The starting design is a nanobody set against a carrier domain-containing protein from Thalassobaculum.

Target sequence: MSAERFETVCAVVAETLDVDRAEIDADTCSATLPLWDSLAHLMIINAVEKRFDIVLPRRDAYTVRNVGELAGLVDRQLATGA

Starting nanobody, numbered sequentially along the chain: QVQLAETGGGLVQPGGARTLSCAASESILNFVLMGWYRQAPGKPRELVAEIDFEGTTYYGDSLKGRFTISRDNAANTVNLQMNNLAPEDTALYYCNALRLIDAIAYDYWGQGTQVTVSS

Modelled complex:
Amino acid sequence: MSAERFETVCAVVAETLDVDRAEIDADTCSATLPLWDSLAHLMIINAVEKRFDIVLPRRDAYTVRNVGELAGLVDRQLATGA
Amino acid sequence: QVQLAETGGGLVQPGGARTLSCAASESILNFVLMGWYRQAPGKPRELVAEIDFEGTTYYGDSLKGRFTISRDNAANTVNLQMNNLAPEDTALYYCNALRLIDAIAYDYWGQGTQVTVSS
Repeated sequence: MSAERFETVCAVVAETLDVDRAEIDADTCSATLPLWDSLAHLMIINAVEKRFDIVLPRRDAYTVRNVGELAGLVDRQLATGA
Repeated sequence: QVQLAETGGGLVQPGGARTLSCAASESILNFVLMGWYRQAPGKPRELVAEIDFEGTTYYGDSLKGRFTISRDNAANTVNLQMNNLAPEDTALYYCNALRLIDAIAYDYWGQGTQVTVSS
């Protein structure tokens, strides 16, 4: 996974949650950042899909546990849909 | 506890059609995703179709054009219309539902309903 792709995912998450980019790392999740509730999760998925112009597998997108897993899913989808 | 009940399975002739129905013990509007998976003997479980909370549908690669998933909010069911069935469609078909609570995904499965296409 490229550092550029990971950084872009983190930026999208920070923008969607309206928090400083510095609060986002690979381990960030709803437990570490309560602003990440269920509605925010859906908004993050939509924002990531728009930023990368992709459609993520729905079950995988809804079940990611943190930013690192989300970034991994994005990277895999870009490689498959390339 | 969320319970999912599949109906509509059985024996069908090649070229035939069948509708599977999945009823939930609570409103289907509580789930971000509902869908159908299938598993034939000796094969891994595979996605057949799913429908998300916005009504958008997604289908497994090998099933394009023959199967249609839909929601019936009045009946509180998610349905799978299967057309032009072939022996390779013989499988145990499972209903699946996914709920988010505090951004944590909770996964529910039915017991499955058998569809058998005679050869």

The binder's CDR3 runs from target S30 and W36–L42 across to target R59, Y62 and T63. CDR1 rests on target L42, R58, R59 and Y62, while CDR2 touches target L42 and R58. All structures and binding outcomes here are a computer model's predictions, not measurements. Each step alters the parent sequence, the best design so far, and its replacements are kept only if they improve on it.

## Step 1: E50G, Y58S, D102E

Binder E50 grazes target R58 and R59, binder Y58 lies against target R58, and the backbone of binder D102 hydrogen-bonds to target S30 and S38. What these replacements do is sharply reduce predicted binding. No reliable pose emerges. Shrinking two CDR2 side chains may leave target R58 unsupported.

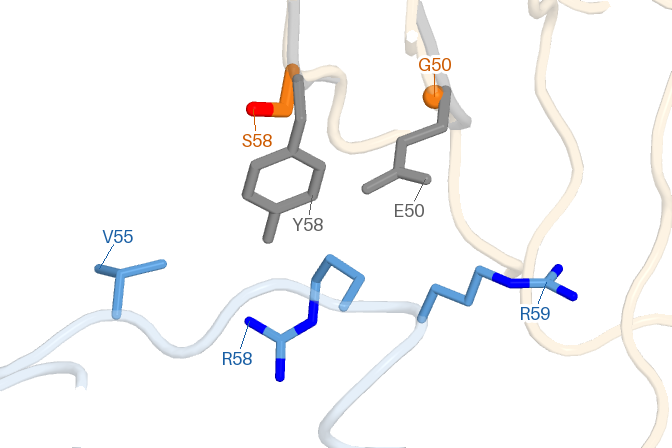
Y58S and E50G laid onto the parent's pose near target V55, R58 and R59, with old side chains gray, new ones orange and target residues blue. Each close-up shows one of several predicted models, with close polar atoms joined by dashes; the text follows the consensus of the predictions, so the two can differ.

## Step 2: F53L, D102P, I104L

Binder F53 contacts target L42, binder D102 bonds to target S30 and S38, and binder I104 brushes target S30. With these replacements, the binder is likely far poorer than the parent sequence. The model cannot place it confidently. Proline restricts the backbone and lacks an amide hydrogen, so it may disturb the loop's bonding.

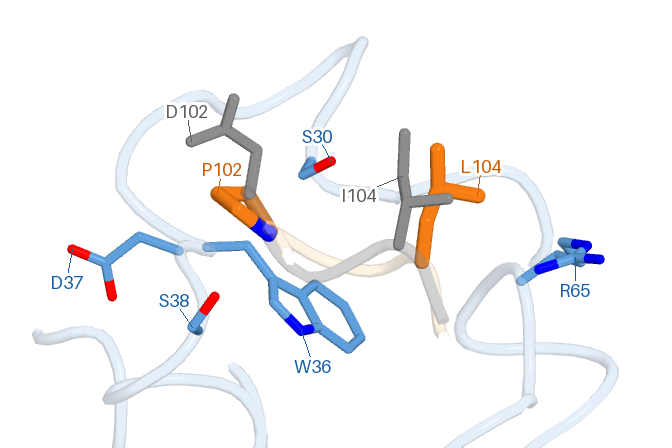
D102P and I104L near target S30, W36, D37 and S38.

## Step 3: F53L, D102G, A103G

Alongside binder F53 and D102, this step changes binder A103, which touches target W36, D37 and H41 and bonds through its backbone to target S38. Carrying all three replacements, the binder is predicted to underperform the parent sequence. Both glycines keep the backbone bonds, but position 103 loses its packing and binder L53 finds no lasting partner. Lost nonpolar contact and a looser loop are plausible costs.

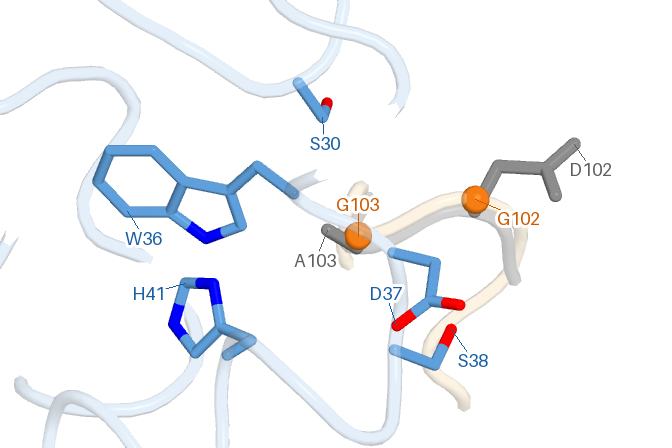
A103G and D102G beside target S30, W36, D37, S38 and H41.

## Step 4: L33N, Y58M, D107E

Binder L33 sits against target R58, R59 and Y62, binder Y58 against target R58, and binder D107 forms a salt bridge with target R59. In the model, this variant engages the target more strongly than the parent sequence does, and it becomes the new parent.

Binder N33 touches target R58 and Y62, binder M58 meets target P57 and R58, and binder E107 keeps the salt bridge. Binder Y37 now reaches target R59, and binder E50 hydrogen-bonds to the backbone of target R58 and R59. Binder N96, D102 and A103 lose their links to target R59, S30 and H41, respectively. Perhaps the polar asparagine lets the arginine segment settle closer, though this step cannot separate the three replacements.

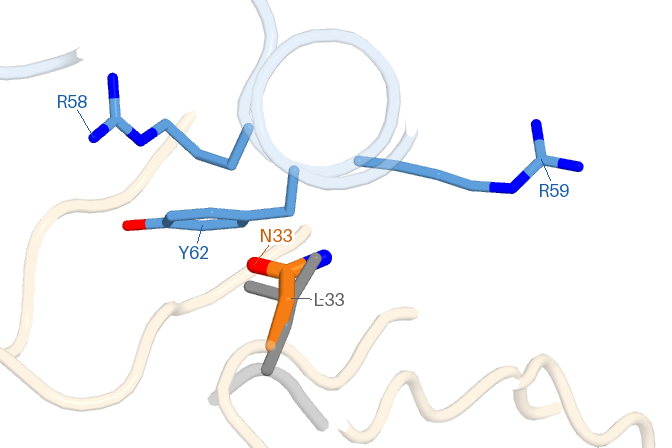
L33N among target R58, R59 and Y62.

## Step 5: D52L, F53G

Binder D52 makes a salt bridge with target R58 and both packs against and hydrogen-bonds to target Y62. Binder F53 touches target L42 and Y62. The predicted effect of replacing them is a steep drop in binding, with no dependable pose. Leucine cannot supply aspartate's polar bonds, and glycine offers no ring, so either loss could be responsible.

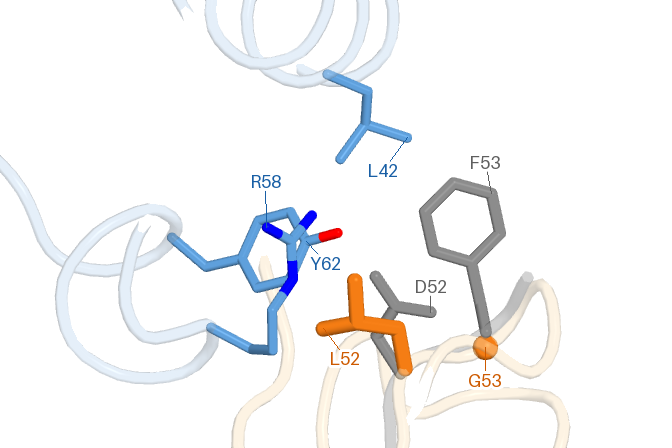
D52L and F53G laid onto the parent's pose by target L42, R58 and Y62.

## Step 6: E50I, D102Q, A103P

Binder E50 holds the backbone of target R58 and R59. Binder D102 and A103 bond to target S38, with the alanine also touching target W36 and D37. The result is likely a much poorer binder than the parent sequence, and its position is unresolved. Isoleucine cannot accept glutamate's hydrogen bonds, and proline may distort CDR3.

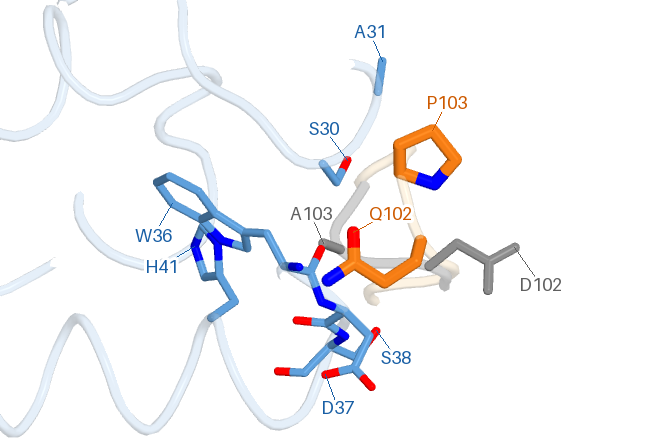
A103P and D102Q laid onto the parent's pose near target W36, D37 and S38.

## Step 7: L98Q, A103I

Binder L98 rests on target R59 and T63, and binder A103 on target W36 and D37. With both replaced, the binder is expected to fall far short of the parent sequence. Binder Q98 gains a hydrogen bond to the backbone of target R59 but leaves target T63. Binder I103 still bonds to target S38 but packs against target S30 instead. Binder F53 and M58 also lose contact with target Y62 and R58, respectively, suggesting a shift that one new bond cannot repay.

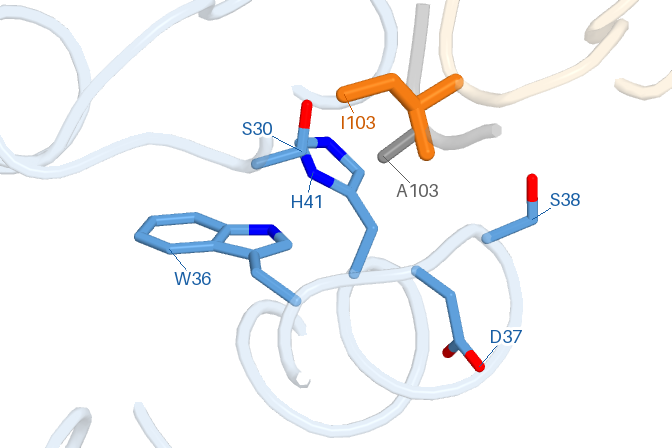
A103I beside target S30, W36, D37 and S38.

## Step 8: D102Y, A103Y

Binder D102 and A103 both make backbone bonds to target S38. The double tyrosine variant engages the target far less strongly in the model than the parent sequence does. Both bonds vanish: binder Y102 only skims target D37 and S38, and binder Y103 lies against target S30. Binder F53 also leaves target Y62, and binder A105 leaves target T63. Two large rings probably keep the loop from seating.

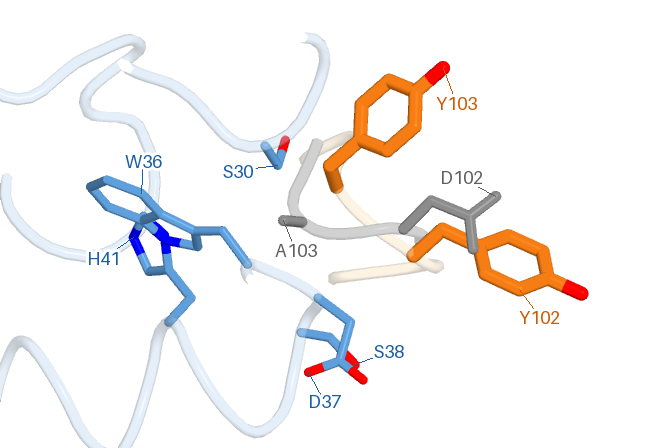
A103Y and D102Y near target S30, W36, D37 and S38.

## Step 9: V32Y, E50K, D52G

Binder V32 touches target Y62, while binder E50 and D52 both engage target R58. What these replacements do is greatly weaken predicted binding. No trustworthy pose is found. A likely cause is charge, since two carboxylates disappear and a positive lysine arrives beside the target's arginines.

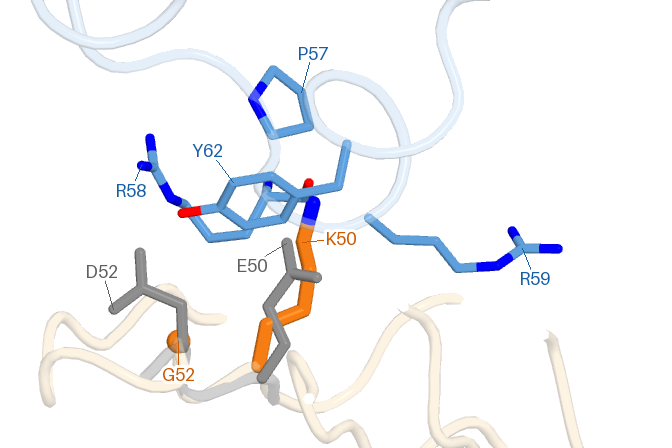
E50K and D52G laid onto the parent's pose by target R58, R59 and Y62.

## Step 10: A103G, A105S, E107D

Binder A103 touches target W36 and D37, binder A105 touches target T63, and binder E107 pairs with target R59. This combination likely gives a poorer binder than the parent sequence. The backbone bond to target S38, the contact with target T63 and the salt bridge all survive. As in step 3, binder G103 loses the alanine's packing, which suggests that one methyl group matters.

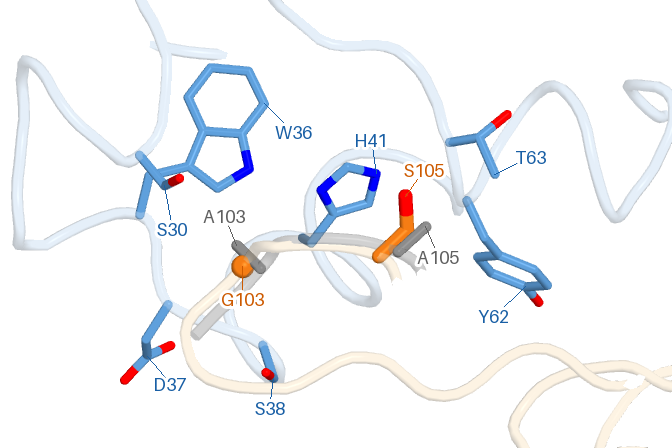
A103G and A105S with target W36, D37, S38 and T63.

## Step 11: V32T, I104G

Binder V32 lies against target Y62, and binder I104 only grazes target S30. Carrying these replacements, the binder is predicted to trail the parent sequence badly, and it has no convincing pose. Such modest contacts do not explain so large a loss, though glycine may loosen CDR3.

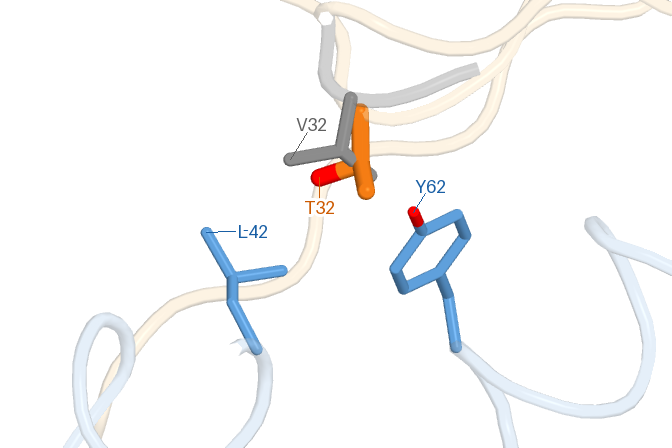
V32T laid onto the parent's pose near target L42 and Y62.

## Step 12: M58Y, D102L, E107D

Binder M58 touches target P57 and R58, binder D102 bonds to target S38, and binder E107 pairs with target R59. This variant engages the target about as strongly as the parent sequence in the model, so it is not kept. Binder Y58 spreads over target V55–R58 and Q77, hydrogen-bonding to the glutamine. Binder L102 and D107 preserve their predecessors' bonds, while binder F53 leaves target Y62. Gains and losses may be cancelling.

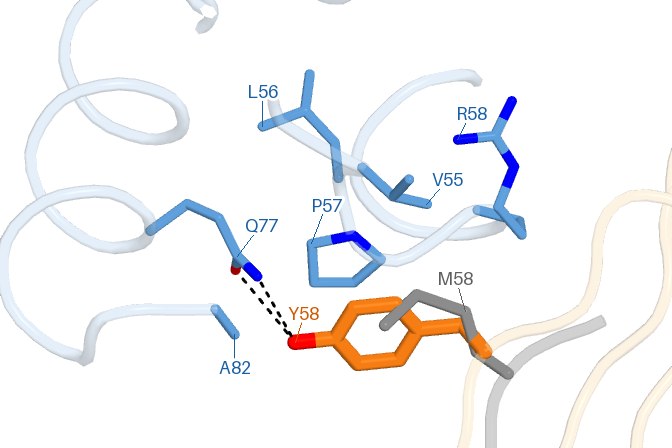
M58Y against target V55, L56, P57, R58 and Q77.

## Step 13: M58Y, E107D

The same replacements are made at binder M58, on target P57 and R58, and binder E107, paired with target R59, while binder D102 stays. Their predicted effect is to boost binding, and this becomes the parent sequence. Binder Y58 again covers target V55–R58 and bonds to target Q77, the salt bridge holds, and binder F53 leaves target Y62. The ring's broad contact probably helps.

Comparison with step 12 isolates D102L as a predicted cost. Since the backbone bond persists either way, the aspartate may suit the loop's shape or solvent exposure better.

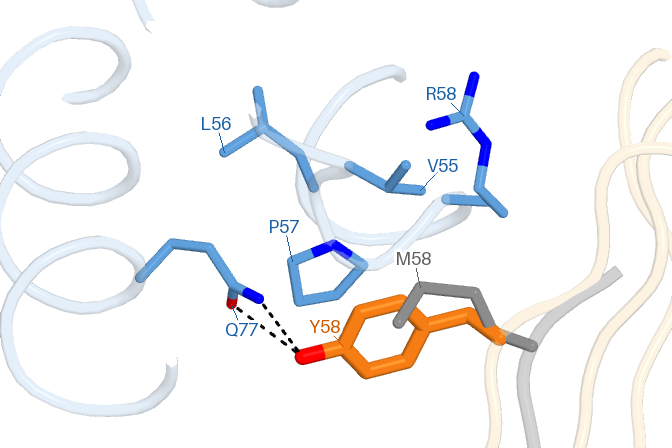
M58Y beside target V55, L56, P57, R58 and Q77.

## Step 14: N33L, F53R

Binder N33 touches target R58 and Y62, and binder F53 touches target L42. Replacing both likely yields a far poorer binder than the parent sequence. Binder L33 regains target R59, but binder R53 has no stable contact and binder Y58 stops packing on target Q77. Arginine seems a poor partner for a nonpolar leucine, and the return of binder L33 probably adds to the loss.

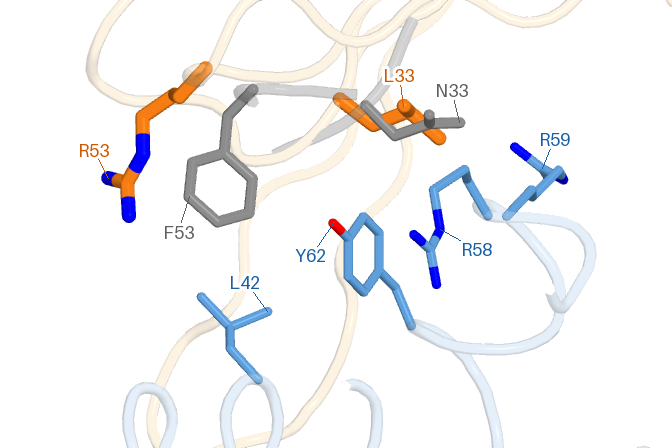
N33L and F53R near target L42, R58, R59 and Y62.

## Step 15: I101R, D102G, A103G

Binder I101 brushes target S38, binder D102 and A103 bond to it, and the alanine touches target W36 and D37. With these replacements, the binder is expected to underperform the parent sequence. Binder R101 remains peripheral, and the glycines keep their backbone bonds. The packing at position 103 is again missing, so those bonds alone seem insufficient.

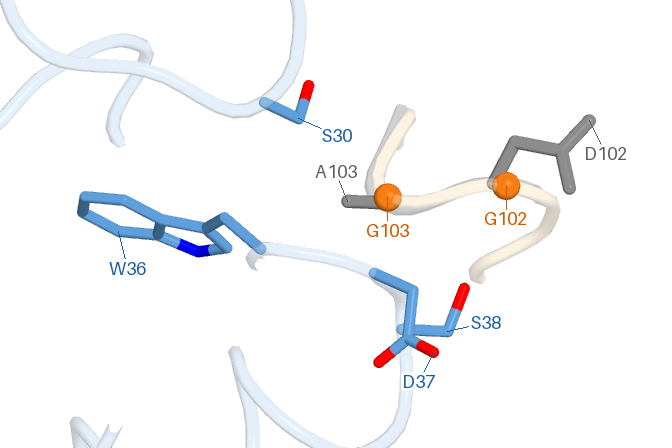
A103G and D102G by target S30, W36, D37 and S38.

## Step 16: V32F, L98A, D107I

Binder V32 touches target Y62, binder L98 spans target R59, Y62 and T63, and binder D107 pairs with target R59. The modelled variant engages the target much more weakly than the parent sequence, without a settled pose. Alanine probably leaves a gap, isoleucine cannot form the salt bridge, and phenylalanine may crowd target Y62.

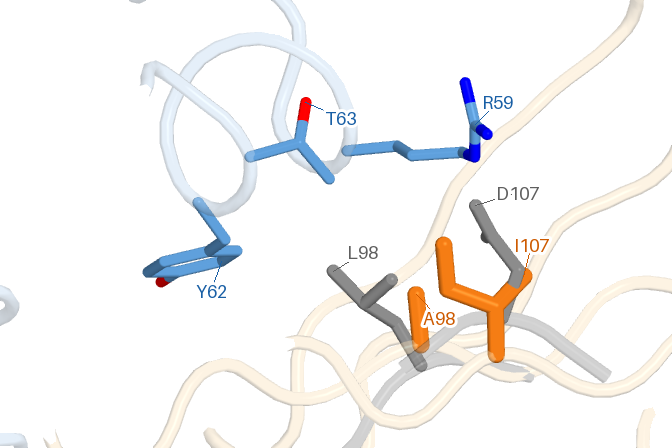
L98A and D107I laid onto the parent's pose near target R59, Y62 and T63.

## Step 17: N33L, L100R, A105G

Binder N33 contacts target R58 and Y62, binder L100 lightly touches target S38, H41, L42 and Y62, and binder A105 meets target T63. What these replacements do is cut predicted binding severely. The model finds no firm placement. Besides losing the asparagine, the binder may suffer from putting a long, charged side chain on a partly nonpolar patch.

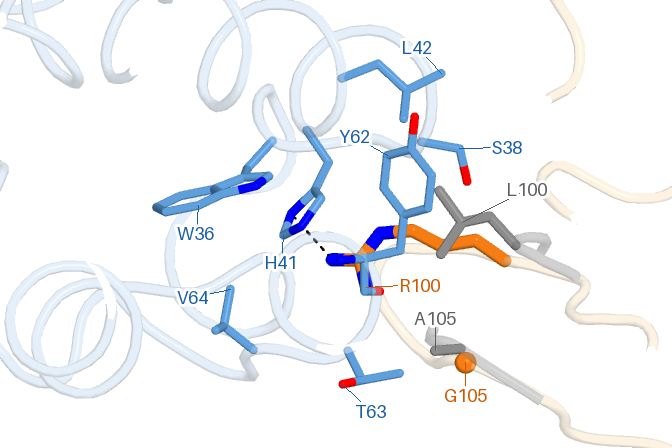
L100R and A105G near target H41, L42, Y62 and T63.

## Step 18: Y58L, D107S

Binder Y58 covers target V55–R58 and bonds to target Q77, while binder D107 pairs with target R59. This variant is likely a far poorer binder than the parent sequence. Binder L58 reaches only target P57, and binder S107 and N96 hydrogen-bond to target R59. Neutral bonds apparently cannot make up for losing both the salt bridge and the ring.

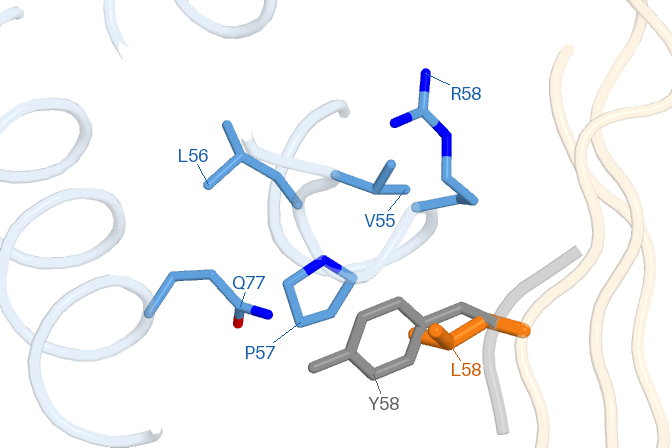
Y58L beside target V55, L56, P57, R58 and Q77.

## What the target wants

The best design comes from step 13: QVQLAETGGGLVQPGGARTLSCAASESILNFVNMGWYRQAPGKPRELVAEIDFEGTTYYGDSLKGRFTISRDNAANTVNLQMNNLAPEDTALYYCNALRLIDAIAYDYWGQGTQVTVSS

It has a confidently modelled interface and is predicted to bind far better than the start. Because step 13 reverses two of step 4's replacements, the only net change is L33N, which therefore earns the credit.

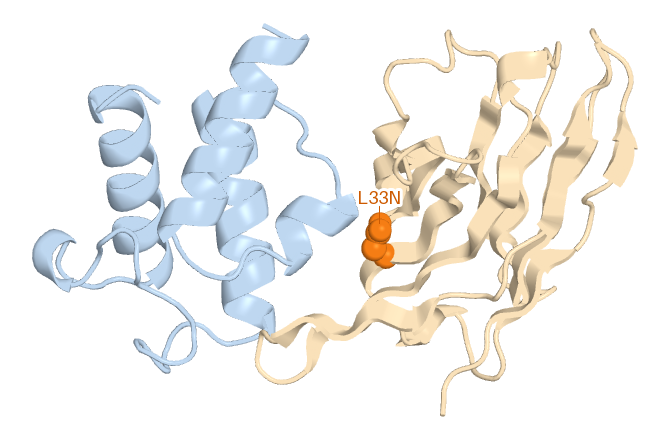
The whole final complex, with the target pale blue, the binder pale orange and the side chain that differs from the start as orange spheres.

The predictions favor a polar, acidic surface around target R58 and R59: asparagine at binder position 33, with binder E50, D52 and D107 supplying hydrogen bonds and salt bridges. Around it they favor nonpolar contacts, with binder V32 on target Y62, binder F53 on target L42, binder L98 and A105 on target T63, and binder Y58 across target V55–R58 and Q77. At target W36–S38, they favor binder D102 and a small A103, both bonding through the backbone.

The predictions disfavor removing the binder's carboxylates, adding positive charge near the target's arginines, trimming the binder's aromatic rings, and placing glycine, proline or bulky residues at binder positions 102 and 103. Most of these changes are tested only in combination, so their individual costs remain uncertain.